# Side-chain changes in a minibinder against a Cytophagales restriction endonuclease domain-containing protein

The target is a restriction endonuclease domain-containing protein from Cytophagales.

Target sequence: MVAEKKPRRSSARTVPSALIYEMWAGKPVYYKGYREVLAGKKTIQEVMSCSDLQGVLVSILHGTLYGLIDRKQYLLATNESGLHLATNEHLSNDIAIYEKVNVGKLRDKYFDIPPKVVIEVDIKADVAEFENGNDGYLMQKARKLLDFGVERVLWIVTNVQKTYVIDRNDPTWYVVDWSETIKVLDECTLNIGQLLADEQIEY

Starting minibinder sequence: GKSKAEKIREELEKKLTERLSPELSEEEVKEIVKDVLEKYDKAVKENKDRFQIFVNNKAKYPGKYADKIFEIVFAVQMEIARAN

Co-folded model of the target and the binder:
């Protein structure tokens, strides 16, 4: 095929599948900025990439945790690993920590069992259809993860330098400053402010 | 001046009333607001040394409204948390 396909139209059925970030009960959740792609103002590649802050932060957090966790017991996954919750429902996670015994052989498919801990940095999803925007999306995704069996969700929000600490067995969610030490697993902790200061990263 | 907890409390009442009134009767909205504010006040007393997001939304509201109520409660608290 020599020529490209027809230009996309502004409807859900004509949106390129590459713009799908997650699938929520059969309904696509698109990447933030996908409307600019449909309008010809951005490429697909431009909206799929993360910011420099998100990329650096995910890298530092992943690398720190990789050195701290018991890697005989746990698998650490990044690169927006996919998580199947059900037919036609999958989420993307920035960092996920799985128990190896629950995962077994890697199948070159999305994970389909709950990670023990999920760490999210900001929001890559377009939230225009969420009544409460970013907060609604964050709340609903965190609840989906907890209901699926995730024990802890840590959601890092960079523009206010806060972390949401969300435990499956605690009806109260906490908002903590980056200066505070947070627990990731029983024996592993993180202090985001200290990690960034140690690396001399201005943000 | 108003404390952060008082600001949140006022905004909860306002937003719940605004967002639920199109779909529920005045009496239903007043009962929901009262229930949420009572739970919020309890959470503040129990956790006053930390900023907290009220999450106890598993009350016996109709299912589609329970999620909506929780999202409103969460969003109001996050808006005020971001202001500080």
């Amino acid at each position: 095929m020599v020529a490209e396909k027809k230009p996309r139209r502004s409807s859900a059925r004509t949106v390129p599948s590459a713009l799908i970030y997650e699938m929520w009960a059969g309904k696509p959740v698109y990447y933030k900025g996908y409307r600019e792609v449909l309008a010809g103002k951005k490429t697909i590649q431009e909206v799929m990439s993360c910011s420099d802050l998100q990329g650096v932060l995910v890298s530092i957090l992943h690398g720190t945790l990789y050195g701290l966790i018991d890697r005989k017991q746990y698998l650490l996954a990044t690169n927006e690993s996919g998580l199947h919750l059900a037919t036609n429902e999958h989420l993307s996670n920035d960092i996920a920590i799985y128990e190896k015994v629950n995962v077994g052989k890697l199948r070159d498919k999305y994970f389909d069992i709950p990670p023990k801990v999920v760490i999210e940095v900001d929001i890559k999803a377009d939230v225009a259809e969420f009544e409460n925007g970013n907060d609604g999306y964050l709340m609903q995704k965190a609840r989906k993860l907890l209901d699926f069996g995730v024990e802890r969700v840590l959601w890092i929000v960079t523009n206010v330098q806060k972390t949401y600490v969300i435990d499956r067995n605690d009806p109260t969610w906490y908002v903590v400053d980056w200066s505070e030490t947070i627990k990731v697993l029983d024996e592993c902790t993180l202090n985001i402010g200290q990690l960034l200061a140690d690396e001399q990263i201005e943000y | 001046g108003k404390s952060k907890a008082e600001k949140i409390r006022e905004e909860l009442e306002k937003k719940l009333t605004e967002r639920l009134s199109p779909e529920l009767s005045e009496e239903e909205v007043k009962e929901i607001v009262k229930d949420v504010l009572e739970k919020y006040d309890k959470a503040v007393k129990e956790n006053k040394d930390r900023f907290q997001i009220f999450v106890n939304n598993k009350a016996k509201y109709p299912g589609k409204y329970a999620d909506k109520i929780f999202e409103i409660v969460f969003a109001v608290q996050m808006e005020i948390a971001r202001a500080n």

All structures here are modelled, so every effect on binding is a prediction rather than a measurement.

## 1. R50K

Exchanging arginine for lysine in a binder loop leaves predicted binding about the same as that of the parent, the best design so far and here the starting sequence. The positive charge is preserved, but neither design docks reliably, so their contacts cannot be compared. Arg50 stays.

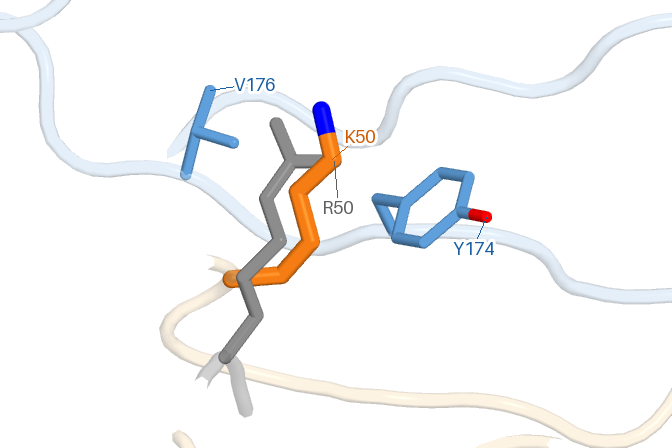
R50K is shown with the old side chain in gray, the new one in orange, and target Tyr174 and Val176 in blue. Only one of the repeated predictions is pictured each time, with dashes for its possible hydrogen bonds; some don't hold up in repeat predictions, and the text doesn't count them.

## 2. F51H

The calculation is essentially indifferent to F51H, on the binder's strand. Histidine offers a smaller, more polar ring than phenylalanine, but the binder's placement remains uncertain with either, and the change is not kept.

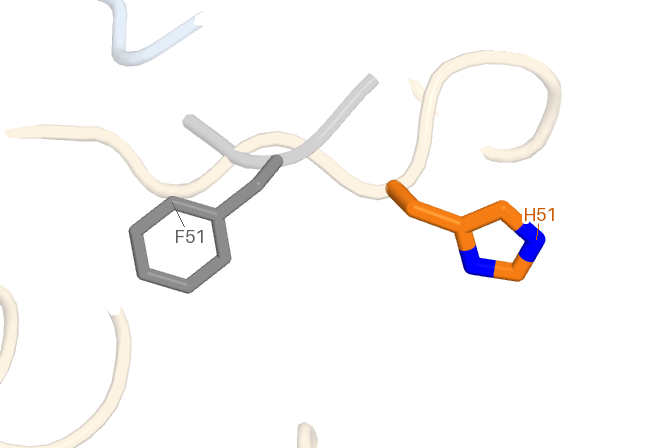
F51H is shown with the old binder overlaid on the new pose and no target residue near enough to draw.

## 3. R19K

R19K, in the binder's first helix, is also computed to be about neutral. One long basic side chain replaces another without establishing a dependable binding mode, so the parent retains Arg19.

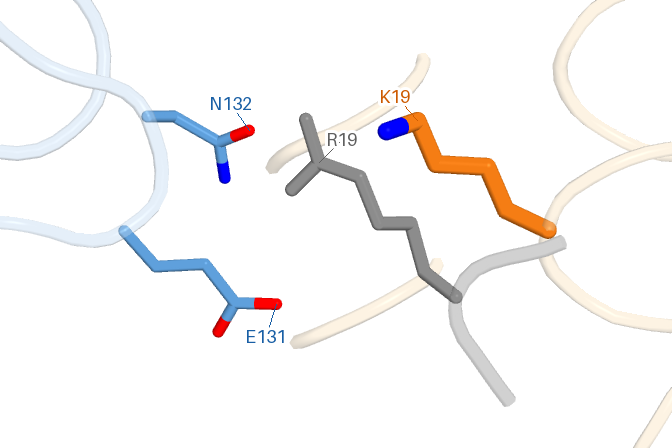
R19K is shown with target Glu131 and Asn132.

## 4. M78D

Predicted binding is weaker with M78D, in the binder's third helix. A flexible hydrophobic side chain becomes a short acid, which would be costly to bury without a partner. Neither complex is defined well enough to confirm that explanation, and the mutant is set aside.

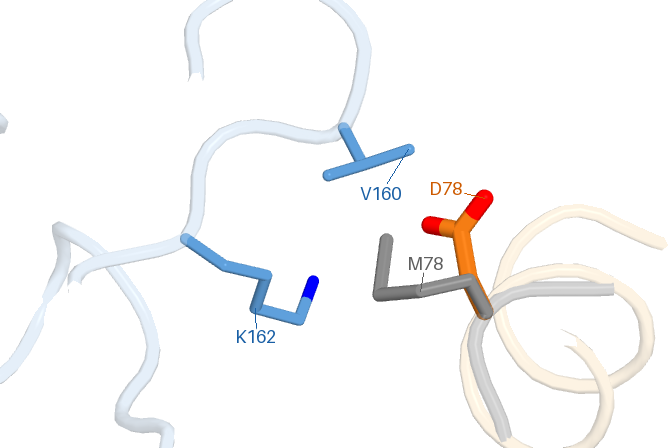
M78D is shown with target Val160 and Lys162, with the old binder overlaid on the new pose.

## 5. M78E

Glutamate at the same binder position is likewise disfavored by the calculation and dropped. The docking is again uncertain, but the loss with both acids suggests that negative charge matters more here than side-chain length.

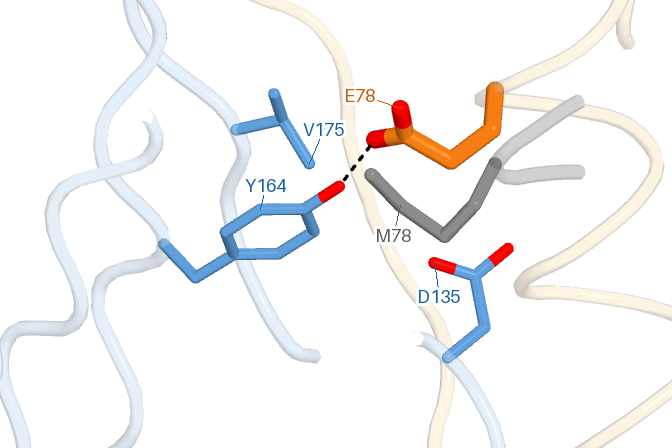
M78E is shown with target Asp135, Tyr164 and Val175.

## 6. A75E

A75E, about one turn earlier on the binder's third helix, is computed to be unfavorable. It adds both bulk and charge where there was only a methyl group. Without a reliable arrangement of the chains, no particular contact can be blamed, and Ala75 remains.

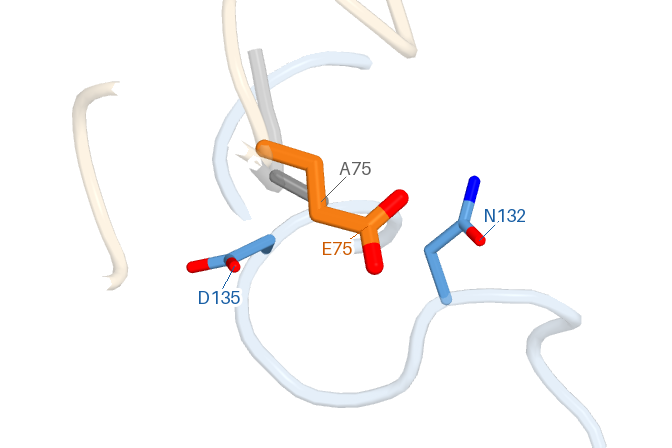
A75E is shown with target Asn132 and Asp135.

## 7. A81I

Predicted binding is little altered by A81I, near the end of the binder's third helix. The parent's placement is unresolved, and the mutant's isoleucine finds no consistent partner on the target. The extra hydrophobic surface apparently goes unused and is not carried forward.

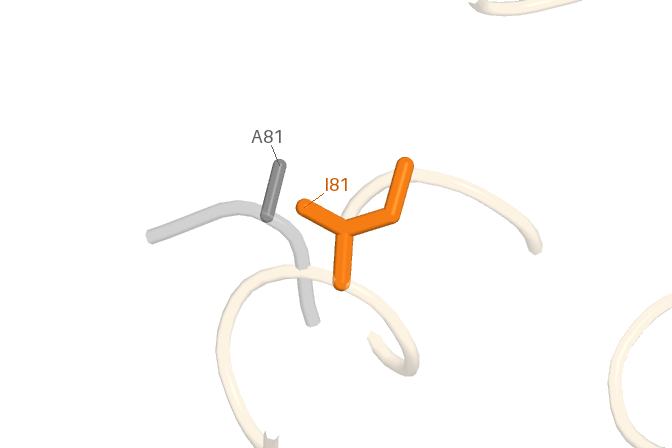
A81I is shown with no target residue close enough to draw.

## 8. I72M

With I72M, also in the binder's third helix, predicted binding is much stronger, and this mutant becomes the parent. The previously uncertain complex now has a defined arrangement, in which Met72 only grazes target loop residues Glu131 and Asn132.

So light a contact does not explain so large a gain. Methionine is more flexible than the β-branched isoleucine and generally suits helices better, so it may help this helix settle against the target.

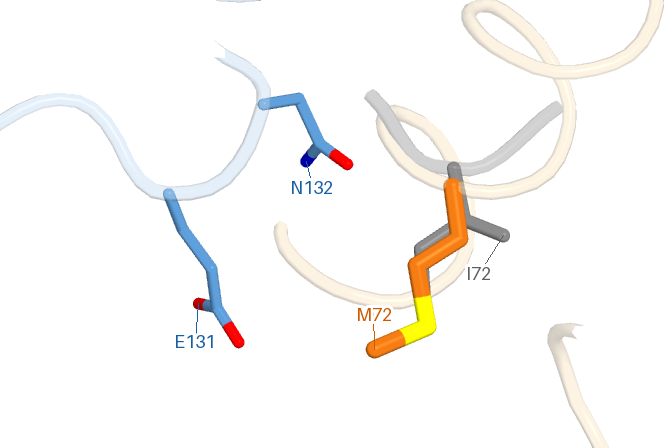
I72M is shown with target Glu131 and Asn132.

## 9. M78S

M78S is strongly favored by the calculation, making I72M+M78S the parent. Binder Met78 rests against Asp135 on a target helix and Tyr164 on a target strand, whereas Ser78 forms hydrogen bonds with both. Nearby, binder Ala75 gains contact with Asp135, and binder Arg82 gains a hydrogen bond to Tyr164.

A small, neutral hydroxyl group plausibly satisfies these polar partners while letting the helix approach more closely. This reading also fits the losses with M78D and M78E, which would put an acid beside target Asp135 in this arrangement, although both were made in the earlier parent.

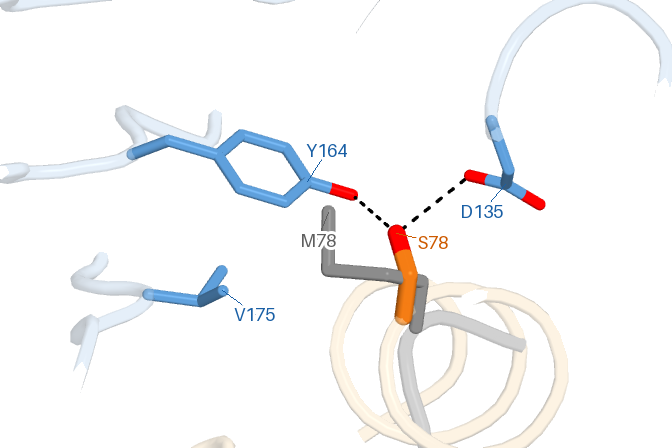
M78S is shown with target Asp135, Tyr164 and Val175.

## 10. A81E

Predicted binding becomes much weaker with A81E, and the parent is retained. Binder Ala81 lies against target Val175; glutamate keeps that contact and adds a salt bridge to target Lys162, so the contacts alone do not account for the loss. One possibility is that stripping water from a carboxylate beside a hydrophobic valine costs more than the ion pair returns.

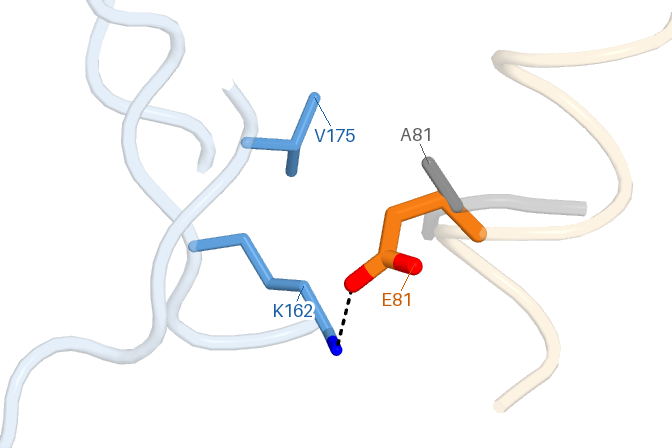
A81E is shown with target Lys162 and Val175.

## 11. R82E

The charge reversal R82E is disfavored by the calculation. Both binder side chains touch target Val160 and Tyr164 and hydrogen-bond to the tyrosine, but arginine's salt bridge with target Asp135 gives way to a pairing of like charges. Binder Glu79 also comes close to Asp135.

Repulsion around that aspartate probably outweighs the new contacts of binder Phe70 with target Arg143 and of binder Ser78 with target Tyr164. Arg82 is kept.

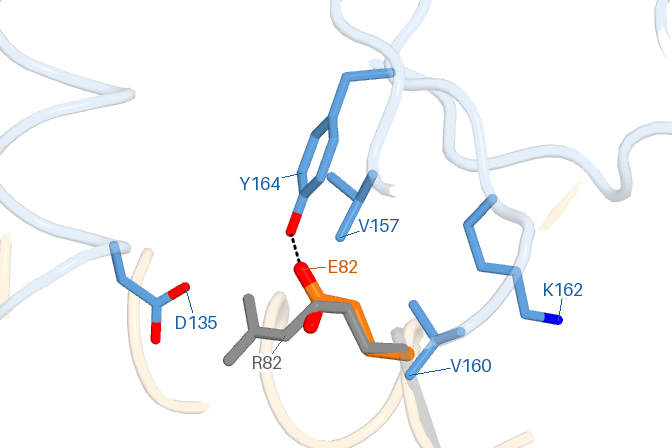
R82E is shown with target Asp135, Val157, Val160, Lys162 and Tyr164.

## 12. F74L

F74L, in the binder's third helix, weakens predicted binding and is not adopted. Phe74 reaches across Asp135, Leu138 and Met139 of the target helix to Trp173 on a target strand, while leucine reaches only Met139. Binder Phe54 also loses contact with target Thr172.

Leucine seems too small to fill the site, despite being hydrophobic. Binder Glu23 moves away from the similarly charged target Glu131, but any relief is evidently insufficient.

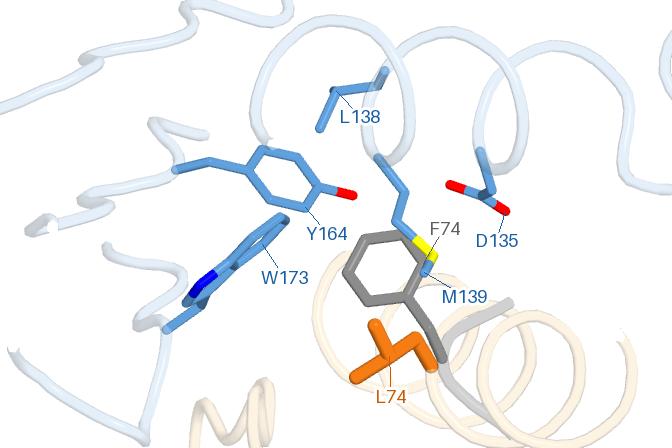
F74L is shown with target Asp135, Leu138, Met139, Tyr164 and Trp173.

## 13. K68Y

K68Y, earlier in the same helix, is computed to be unfavorable. Binder Lys68 only brushes target Glu131, and tyrosine makes fuller contact with it, so the extent of contact does not explain the result. Losing a positive charge near an acidic target residue may be the cost. The parent keeps its lysine.

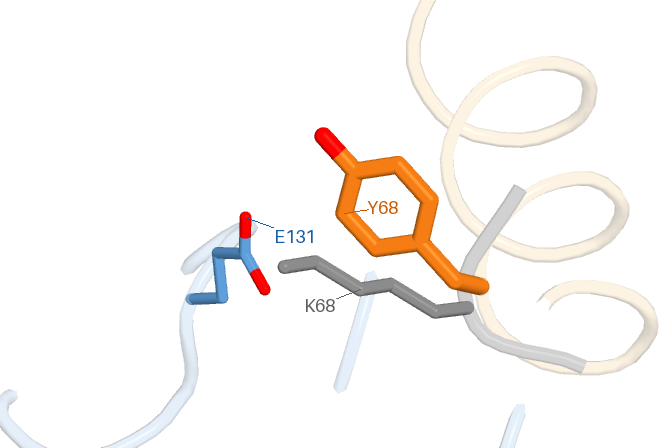
K68Y is shown with target Glu131.

## 14. F74N

The calculation strongly disfavors F74N, and binder Phe74 stays. Like leucine, asparagine retains only target Met139 from the ring's partners, and binder Phe54 separates from target Thr172. In addition, binder Arg19 loses its hydrogen bond to target Asn132. Binder Glu79 approaches target Asp135, although binder Glu23 withdraws from target Glu131.

The order of phenylalanine, then leucine, then asparagine suggests that this largely nonpolar site rewards both size and hydrophobicity.

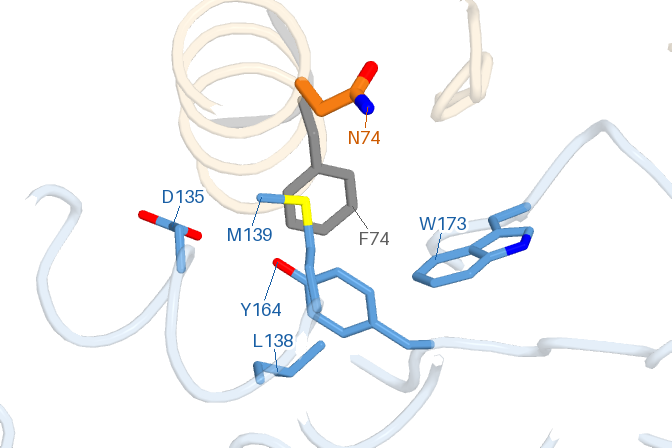
F74N is shown with target Asp135, Leu138, Met139, Tyr164 and Trp173.

## 15. A75G

Removing a methyl group through A75G makes predicted binding far weaker, so the parent stands. Binder Ala75 nestles against target Asn132 and Asp135, whereas glycine scarcely reaches Asp135. The hydrogen bond from binder Arg19 to Asn132 disappears, as does the close approach of binder Glu23 to target Glu131.

Glycine probably both leaves a gap and loosens the helix. Together with A75E in the earlier parent, this points to a preference for a small, uncharged residue that supports a helix.

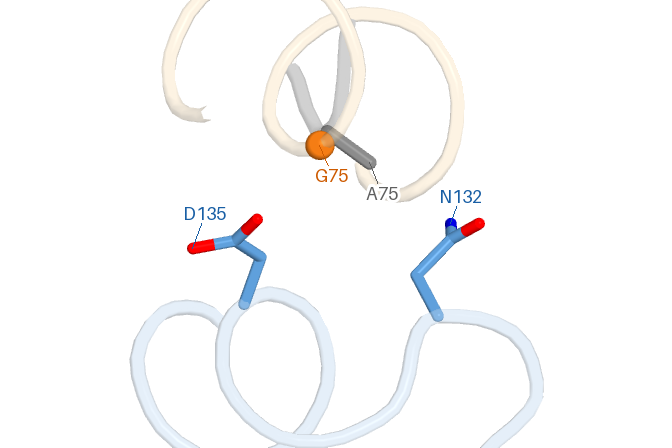
A75G is shown with target Asn132 and Asp135.

## 16. Q52P

Q52P, on the binder's strand, is computed to be favorable and is carried forward. Gln52 contacts target Thr172 and Tyr174, while proline keeps only Tyr174, but the neighboring binder Phe51 gains contact with target Val175.

The electrostatic effects are mixed. Binder Glu23 moves clear of target Glu131, yet binder Arg50 loses its salt bridge to target Glu180, and binder Asp49 comes near that same acid. The contacts therefore give no clear explanation. Proline may restrict the backbone to a shape that suits pairing with the target strand.

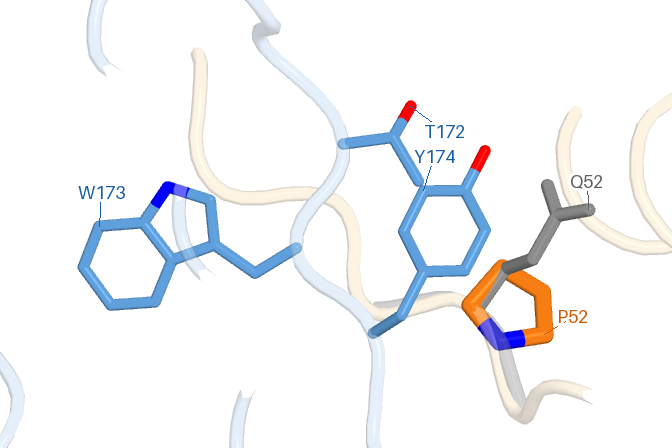
Q52P is shown with target Thr172, Trp173 and Tyr174.

## The resulting design and the target's preferences

The best design overall is Q52P+I72M+M78S, with a confidently modelled interface and far stronger predicted binding than the start.

Final sequence: GKSKAEKIREELEKKLTERLSPELSEEEVKEIVKDVLEKYDKAVKENKDRFPIFVNNKAKYPGKYADKIFEMVFAVQSEIARAN

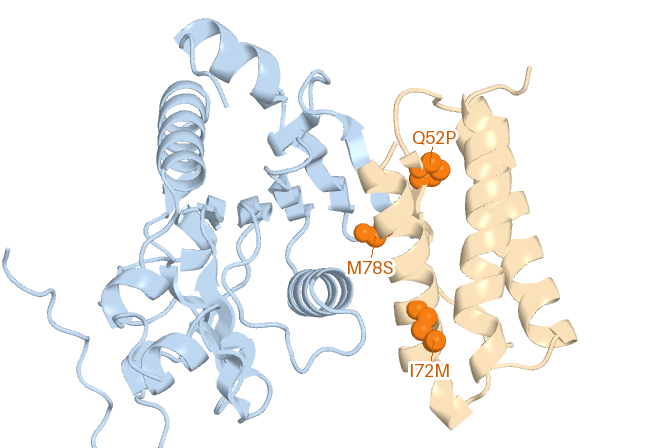
The whole final complex is shown with the target in pale blue, the binder in pale orange, and the side chains changed by Q52P+I72M+M78S as orange spheres.

The predictions favor a binder that engages this target with both a strand and a helix. Along the strand and its adjoining loop, binder Phe51, Ile53 and Val55 form backbone hydrogen bonds with target Val175, Trp173 and Pro171, respectively. Their hydrophobic side chains cover the same region, and proline is preferred to glutamine at binder position 52, beside target Tyr174.

On the binder's third helix, the calculation favors a large aromatic ring at position 74 against target Leu138, Met139 and Trp173. Around target Asp135, it favors alanine at binder position 75 for a close fit, serine at 78 for hydrogen bonding, and arginine at 82 for complementary charge. Methionine is much preferred to isoleucine at 72 despite its marginal contact, and alanine suffices at 81. Binder Arg19 and Glu71 add modelled hydrogen bonds to target Asn132.

The predictions argue against acids at binder positions 75, 78, 81 and 82, even where a salt bridge can form. They also disfavor a smaller or polar replacement for the ring at 74, glycine at 75, and tyrosine in place of lysine at 68.